The target was the ribosomal processing cysteine protease Prp: MIHIMIAVDTDGNLRSLKAEGHSMSAAKGSNIICAAVSAQLRSVVRVLQNGIGLKSLVSADRDGLLELSVETEDGENRWLTGVTDVLLAGLIEIERENPRECSIKLVKIE

The starting binder was a nanobody: QVQLVESGGGLVQPGRSLRLSCAASGYPLVPFNFAWYRQAPGKQRELVASITKGGSTNYADSVKGRFTISRDNGKNTVYLQMNSLKPEDTAVYYCNVYVYGYWGQGTQVTVSS

Backbone model:
Amino acid sequence: MIHIMIAVDTDGNLRSLKAEGHSMSAAKGSNIICAAVSAQLRSVVRVLQNGIGLKSLVSADRDGLLELSVETEDGENRWLTGVTDVLLAGLIEIERENPRECSIKLVKIE
Amino acid sequence: QVQLVESGGGLVQPGRSLRLSCAASGYPLVPFNFAWYRQAPGKQRELVASITKGGSTNYADSVKGRFTISRDNGKNTVYLQMNSLKPEDTAVYYCNVYVYGYWGQGTQVTVSS
Repeated sequence: MIHIMIAVDTDGNLRSLKAEGHSMSAAKGSNIICAAVSAQLRSVVRVLQNGIGLKSLVSADRDGLLELSVETEDGENRWLTGVTDVLLAGLIEIERENPRECSIKLVKIE
Repeated sequence: QVQLVESGGGLVQPGRSLRLSCAASGYPLVPFNFAWYRQAPGKQRELVASITKGGSTNYADSVKGRFTISRDNGKNTVYLQMNSLKPEDTAVYYCNVYVYGYWGQGTQVTVSS
């Protein structure tokens, strides 16, 4: 089972994500849910690492732990809002269709 | 997983007011947009009002000036204030996490003498 914890700020924007669970070393064709989650997370990481006005820190280990943090440099950032919307839409859809394979805990932080 | 529960419906006379509530659990509301829909017997479900996470609102023409959608992220709740109710407003009212396909069970509103 993949466990994803997502923290959003009081404006609903992504501040941190921790994903852990099934090893990324599993055979690619045998874990379609892991592949879908991994693809979504890698896309978001790439976009955030190139985001203007954002500071991001990414840590990934060999056995399926991914940690991401992001903060804005100058208050509001509509680009981060859009990325957050896409991330939540993709992951929530995966959890809805596969609740025994993917679990999301979404929290608000200040 | 998000669960939505509507409440506040009932039977009222024309010209009166009701306030519907939609309580969300499982997820905080703050990153999501919300909408109220309604469905009268034998009719298609129609959008009544929507509110974005930034607080922007939109209303169906039939309810503009009479209905107000609002959200309280601290209480994890979305509201629909319905003033100057008309018999045409009789329907089951549903709350929805816009785009995500999560719906409540609905609450009946009946406007009748």

The site on Prp combined a helical face (Asp85 to Arg96), strands (Val8 and Ser103 to Lys108) and a loop (Asp9 to Gly12). The nanobody, numbered sequentially rather than by an antibody scheme, met it mainly through its CDR1 and CDR3 loops. All structures and binding outcomes here were computed predictions, not measurements. Each candidate was made from, and compared with, the best design so far, called the template. Substitutions were always in the binder, and the residues they touched belonged to the target.

The first candidate had tryptophan in place of Tyr27, isoleucine in place of Leu29 and leucine in place of Tyr100. Tyr27, in CDR1, had touched target Ile92 and Leu106 and hydrogen-bonded to Glu95, while Leu29 had no steady contact. Tyr100, in CDR3, had lain against Leu88, Ala89 and Ile92. Predicted binding was stronger, and this became the template. Trp27 lost the Glu95 bond but reached Ile104, while Leu100 kept Ala89 and a backbone hydrogen bond to Arg96. The larger ring may have covered the hydrophobic surface better, though no substitution was isolated.

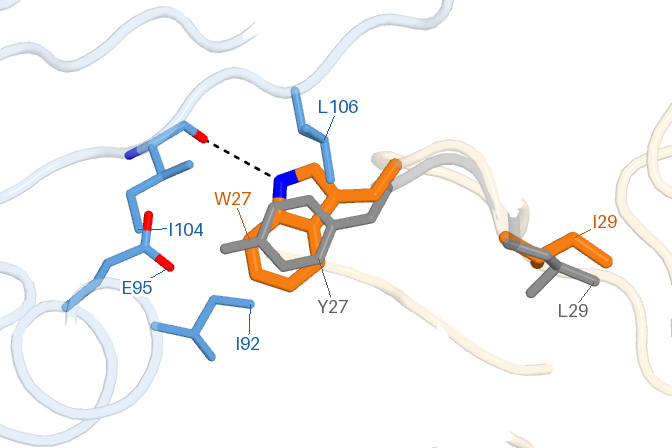
Tryptophan at binder position 27 and isoleucine at 29, with old side chains gray, new ones orange, and target Ile92, Glu95, Ile104 and Leu106 blue. In every panel, a dashed line is a polar contact in that particular model; the discussion ignores those that don't recur across predictions.

Next came leucine in place of Gly26, tyrosine in place of Trp27, serine in place of Phe32 and isoleucine in place of Leu100. Gly26 had grazed target Leu106, both aromatics had rested on Ile92 and Leu106, and Leu100 on Ala89. Predicted binding was far weaker, with no reliable placement of the binder. One suspect was serine, too small and polar to cover what Phe32 had.

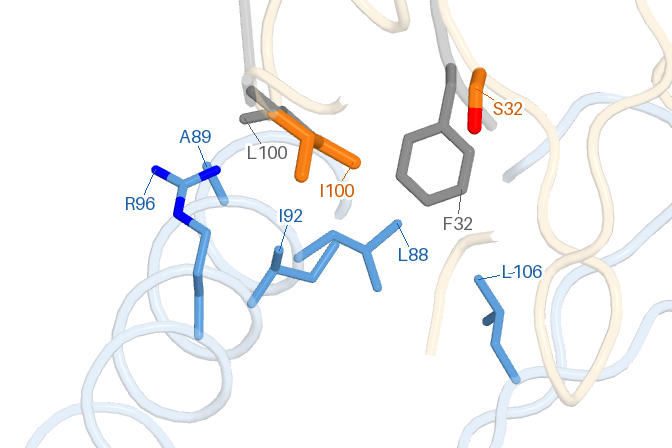
Isoleucine at 100 and serine at 32, overlaid on the template's pose, with target Leu88, Ala89, Ile92 and Leu106.

The third candidate carried aspartate in place of Gly26, glycine in place of Val30 and methionine in place of Tyr102. Gly26 had brushed target Leu106, Val30 had lain against Thr10, Asp11, Gly12 and Lys108, and Tyr102 against Ile92. Predicted binding weakened. All three new residues only skimmed the target, and Trp27 lost Ile104. New contacts from binder Pro28 to target Val8 and binder Asn73 to target Thr10 apparently did not offset the looser packing.

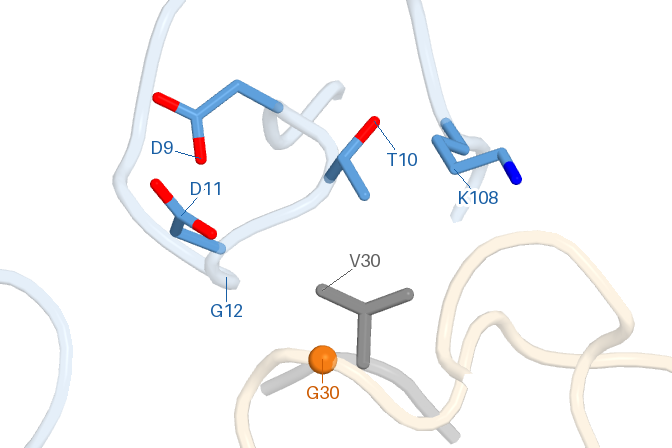
Glycine in place of Val30, beside target Thr10, Asp11, Gly12 and Lys108.

Another candidate put tyrosine in place of both Trp27 and Leu100, and leucine in place of both Ile29 and Val99. Trp27 had touched target Ile92, Ile104 and Leu106, and Leu100 had touched Ala89; the other two had no steady partner. The prediction was for weaker binding. Tyr27 regained the Glu95 hydrogen bond but lost Ile104, and Tyr100 reached Ile92 again. This largely undid the first candidate, suggesting that the tyrosines' hydrogen bonds did not outweigh the template's fit.

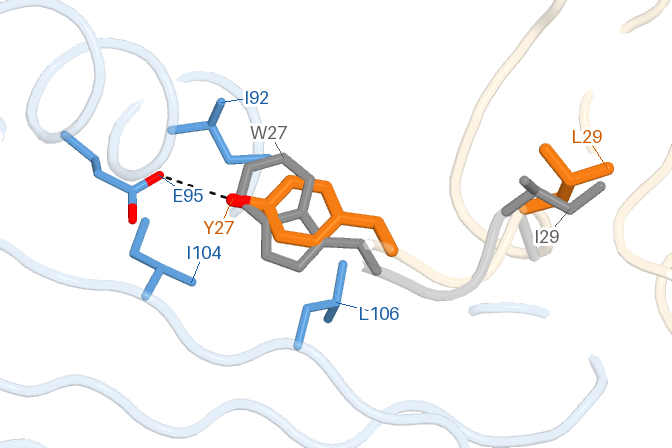
Tyrosine at 27 and leucine at 29, with target Ile92, Glu95, Ile104 and Leu106.

Aspartate in place of both Gly26 and Asn33 was then combined with proline in place of Tyr98, in CDR3. Of the old residues, only Gly26 had even grazed the target, at Leu106. Predicted binding came out weaker. None of the new residues made steady contact, yet Trp27 lost target Ile104, Leu100 lost Ala89 and Tyr102 lost Ile92, suggesting an indirect effect on loop shape.

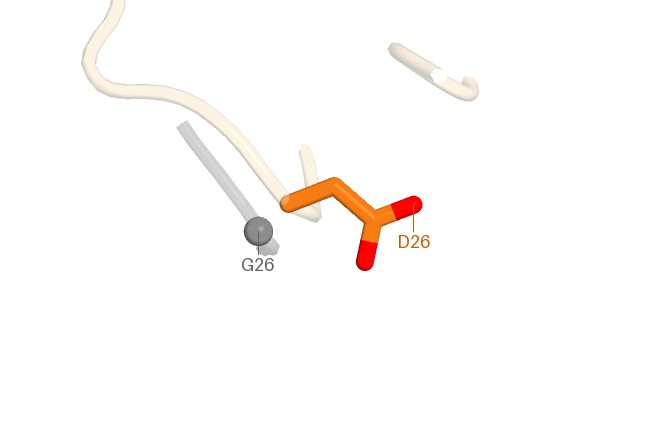
Aspartate in place of Gly26, with no target residue close enough to draw.

Glutamine in place of Pro31 was tested alone. This CDR1 proline had nestled against target Val8, Gly12 and Leu88. Predicted binding became far weaker, and no dependable complex emerged. Proline restricts the backbone and offers a compact nonpolar ring, and a flexible, polar glutamine probably supplied neither feature.

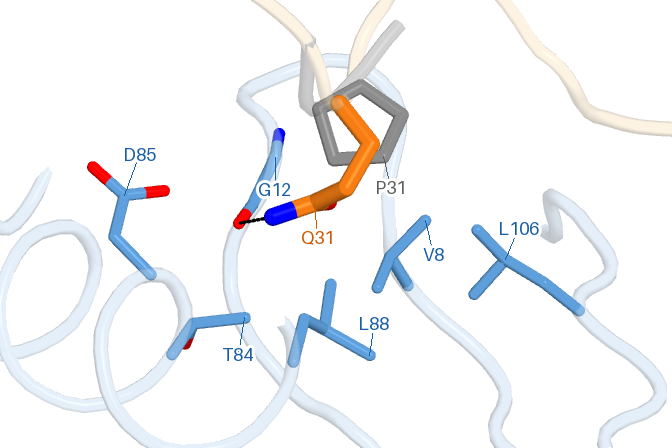
Glutamine in place of Pro31, near target Val8, Gly12 and Leu88.

The seventh candidate had glutamate in place of Pro28, which had lain along target Leu106, Val107 and Lys108. It was predicted to bind far more weakly, with no trustworthy pose. Although an acid could in principle pair with Lys108, the proline's fit and stiffness seemed to matter more.

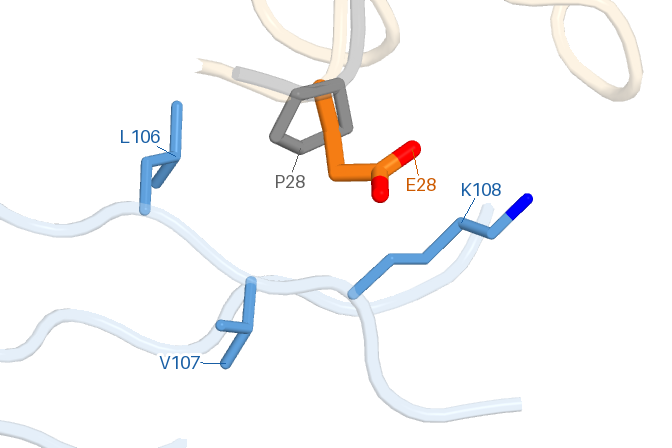
Glutamate in place of Pro28, beside target Leu106, Val107 and Lys108.

The following candidate had aspartate in place of Gly26, glycine in place of both Val30 and Val99, and methionine in place of Tyr102. Gly26 had skimmed target Leu106, Val30 had covered Thr10 to Gly12 and Lys108, Tyr102 had touched Ile92, and Val99 had no steady partner. Predicted binding strengthened, making this the template.

The pose shifted. Asp26 lay against target Lys105 and formed a backbone-to-backbone hydrogen bond with Leu106, while binder Gln1 and Val2 made similar bonds or packed at Ile104, with Val2 also bonding to Glu95. Met102 held Ile92, Gly30 had no steady contact, and Pro31 left Gly12 and Leu88. Only Gly99 distinguished this design from the third candidate, so it made the difference in this combination. Having no steady contact itself, it perhaps freed CDR3 to let the binder settle against the strand.

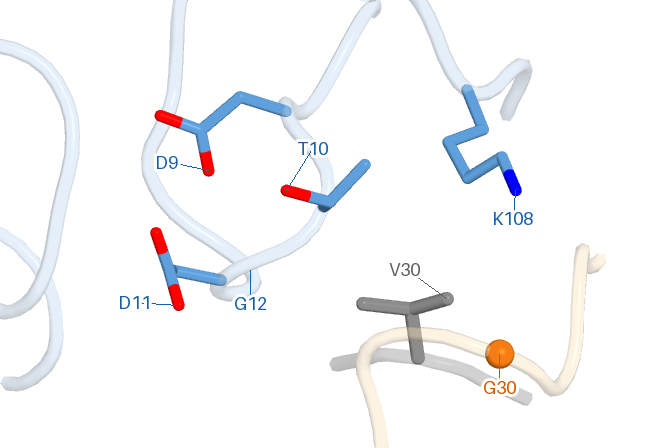
Glycine in place of Val30, with target Asp9 to Gly12 and Lys108.

Glycine in place of Asp26 came next, with tyrosine in place of both Leu100 and Met102. The old residues had engaged target Lys105 and Leu106, Asp85, and Ile92, respectively. Predicted binding was weaker. The pose moved again: Tyr100 reached Ala89 and Ile92, but Gly26 and Tyr102 made only glancing contact, and the backbone bonds to Ile104 and Leu106 disappeared. Gly99 was apparently not enough to hold the strand pairing.

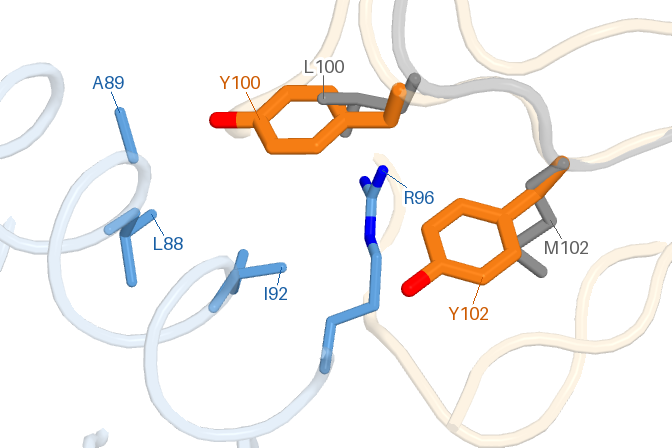
Tyrosine at 100 and 102, with the template overlaid on the candidate's pose, near target Leu88, Ala89, Ile92 and Arg96.

The tenth candidate had serine in place of Asp26, valine in place of Phe32 and phenylalanine in place of Leu100. Asp26 had bordered target Lys105 and Leu106, Phe32 had covered Val8, Leu88 and Leu106, and Leu100 had touched Asp85. The result was far weaker predicted binding and no credible pose. Valine may have left Phe32's hydrophobic patch underfilled, though the other substitutions could have contributed.

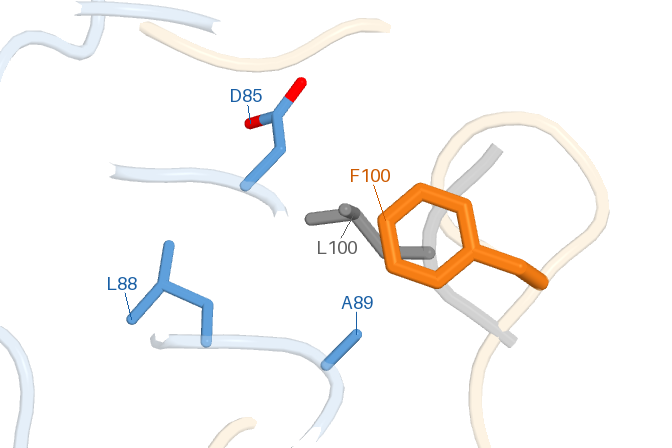
Phenylalanine in place of Leu100, overlaid on the template's pose, near target Asp85, Leu88 and Ala89.

Aspartate in place of Asn33 was then tried by itself. This CDR1 asparagine had no steady target contact. Predicted binding was much weaker, and the binder could not be placed reliably. Contacts did not explain this; the added charge may have disturbed the binder's own loops.

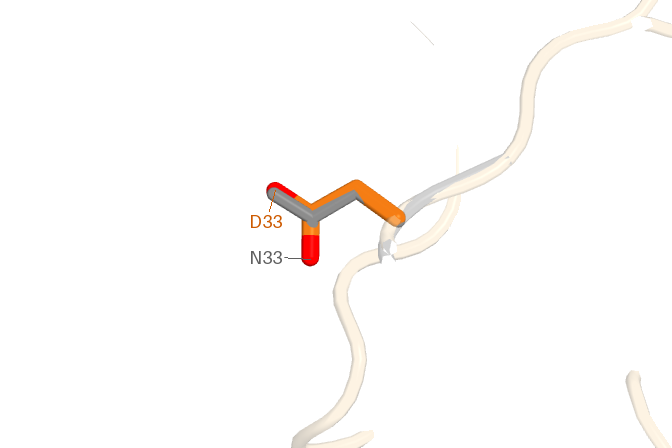
Aspartate in place of Asn33, overlaid on the template's pose, with no target residue close enough to draw.

Another candidate combined glutamine in place of Trp27, leucine in place of Pro28, tyrosine in place of Lys53 and glycine in place of Leu100. Trp27 had touched target Leu88, Ile92 and Leu106, Pro28 the strand from Leu106 to Lys108, and Leu100 Asp85. Lys53, in CDR2, had hydrogen-bonded to the Asp11 backbone. Far weaker binding was predicted, with no settled pose. Losing both CDR1 rings was a plausible cause, though not a separable one.

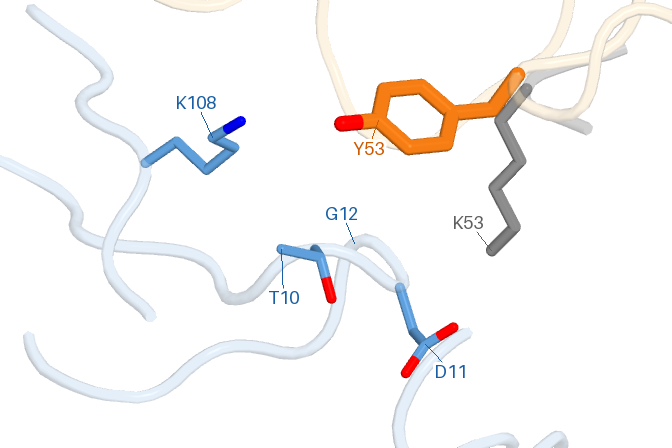
Tyrosine in place of Lys53, overlaid on the template's pose, near target Thr10, Asp11 and Gly12.

Leucine in place of Phe32 changed only the side chain covering target Val8, Leu88 and Leu106. Predicted binding turned far weaker, leaving no reliable complex. Since leucine is also hydrophobic, the patch probably required the size and flat shape of the phenyl ring.

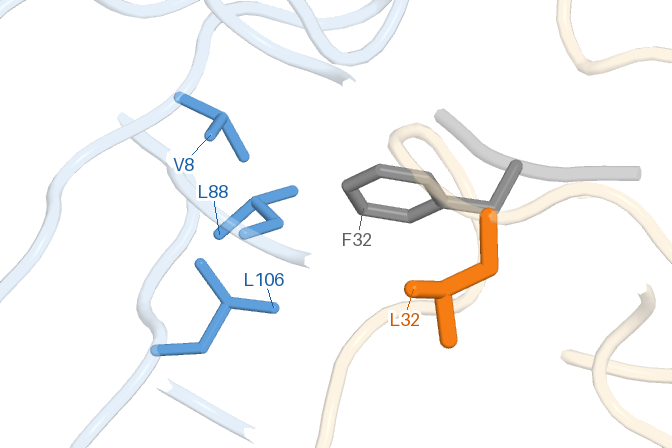
Leucine in place of Phe32, with target Val8, Leu88 and Leu106.

Next were tryptophan in place of Asp26, aspartate in place of Pro28, and tyrosine in place of both Pro31 and Met102. Asp26 and Pro28 had lined the target strand from Lys105 to Lys108, Pro31 had touched Thr10 and Lys108, and Met102 Ile92. Predicted binding was much weaker, and the pose was uncertain. Removing both prolines probably hurt, since each had been sensitive on its own.

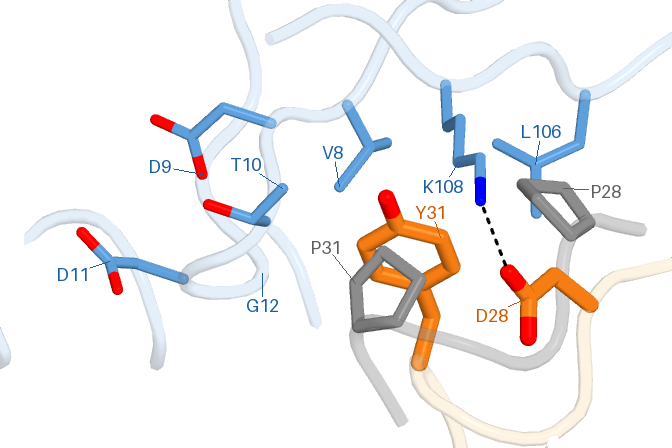
Tyrosine at 31 and aspartate at 28, near target Val8, Thr10, Leu106 and Lys108.

The fifteenth candidate had tyrosine in place of both Asp26 and Phe32, leucine in place of Pro28 and glutamate in place of Lys53. The CDR1 residues had met target Lys105 to Lys108, Val8 and Leu88, and Lys53 had met Asp11. No convincing complex formed, and predicted binding was far weaker. Besides the lost proline, a hydroxyl on the hydrophobic patch or an acid beside Asp11 could have been responsible.

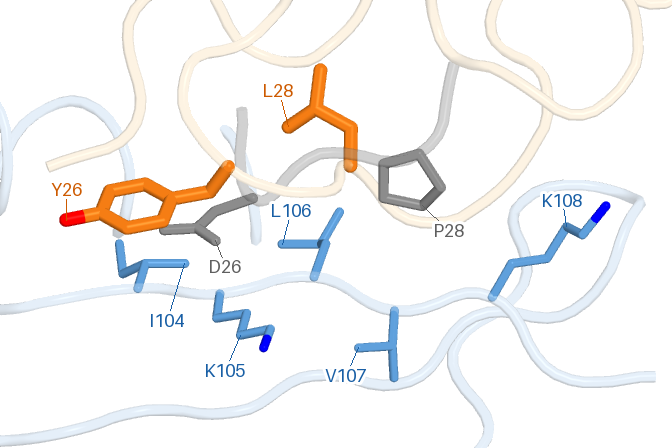
Tyrosine at 26 and leucine at 28, overlaid on the template's pose, along target Ile104 to Lys108.

Then came valine in place of Pro28, threonine in place of Pro31, phenylalanine in place of Leu100 and lysine in place of Met102. The prolines had touched target Leu106 to Lys108 and Thr10, Leu100 Asp85, and Met102 Ile92. This design was predicted to bind much more weakly and had no dependable pose. Small branched residues may have been poor stand-ins for proline, and a charge probably suited Ile92 badly.

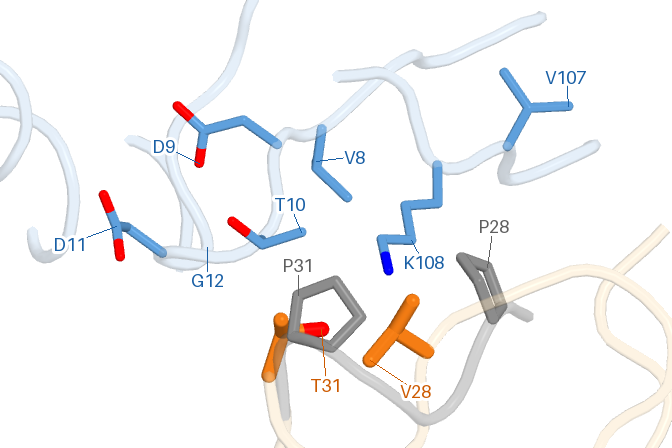
Threonine at 31 and valine at 28, near target Thr10, Val107 and Lys108.

Proline in place of Tyr98 was tested alone, at a position with no steady target contact. Predicted binding was stronger, and the candidate became the template. Pro98 made no steady contact either, and Trp27 lost target Leu88, so contacts did not explain the gain. Proline may have steadied the base of CDR3. Its earlier appearance in a weaker candidate had been alongside Asp33, on a different template.

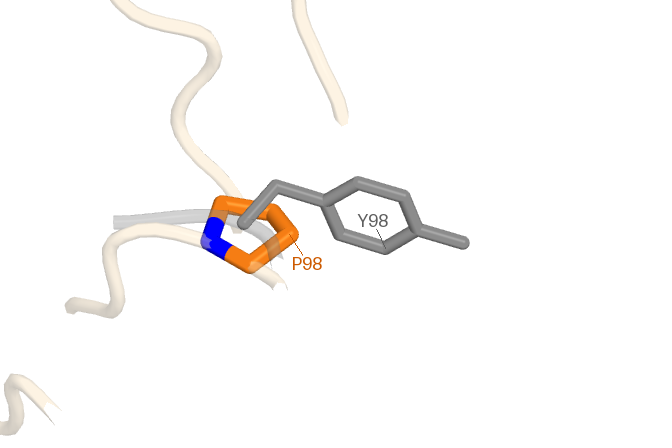
Proline in place of Tyr98, with no target residue close enough to draw.

This was the best design overall, with a confidently modelled interface and far stronger predicted binding than the start. It carried Asp26, Trp27, Ile29, Gly30, Pro98, Gly99, Leu100 and Met102.

Its sequence was: QVQLVESGGGLVQPGRSLRLSCAASDWPIGPFNFAWYRQAPGKQRELVASITKGGSTNYADSVKGRFTISRDNGKNTVYLQMNSLKPEDTAVYYCNVPGLGMWGQGTQVTVSS

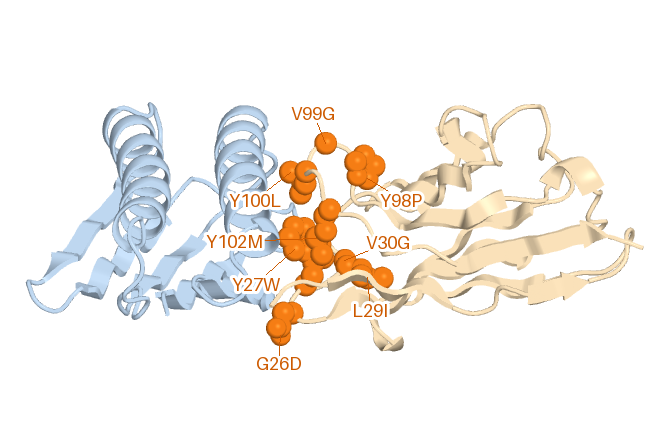
The final complex, with the target pale blue, the binder pale orange and side chains differing from the start as orange spheres.

The predictions favored hydrophobic cover for target Val8, Leu88, Ile92 and Leu106, supplied by binder Phe32, Trp27 and Met102. They also favored backbone pairing with the target strand at Ile104 and Leu106, through binder Gln1, Val2 and Asp26, with Pro28 and Pro31 fitting against the strand's end and the adjacent loop. Binder Lys53 and Leu100 met target Asp11 and Asp85 at the margins. Away from direct contact, proline at 98 and glycine at 99 were favored, the latter together with Asp26, Gly30 and Met102.

The clearest things to avoid, on these predictions, were replacing either CDR1 proline, shrinking Phe32 and putting an acid at binder position 33. Returning to tyrosine at 27, 100 or 102 was also disfavored, although those substitutions were only tested in combinations.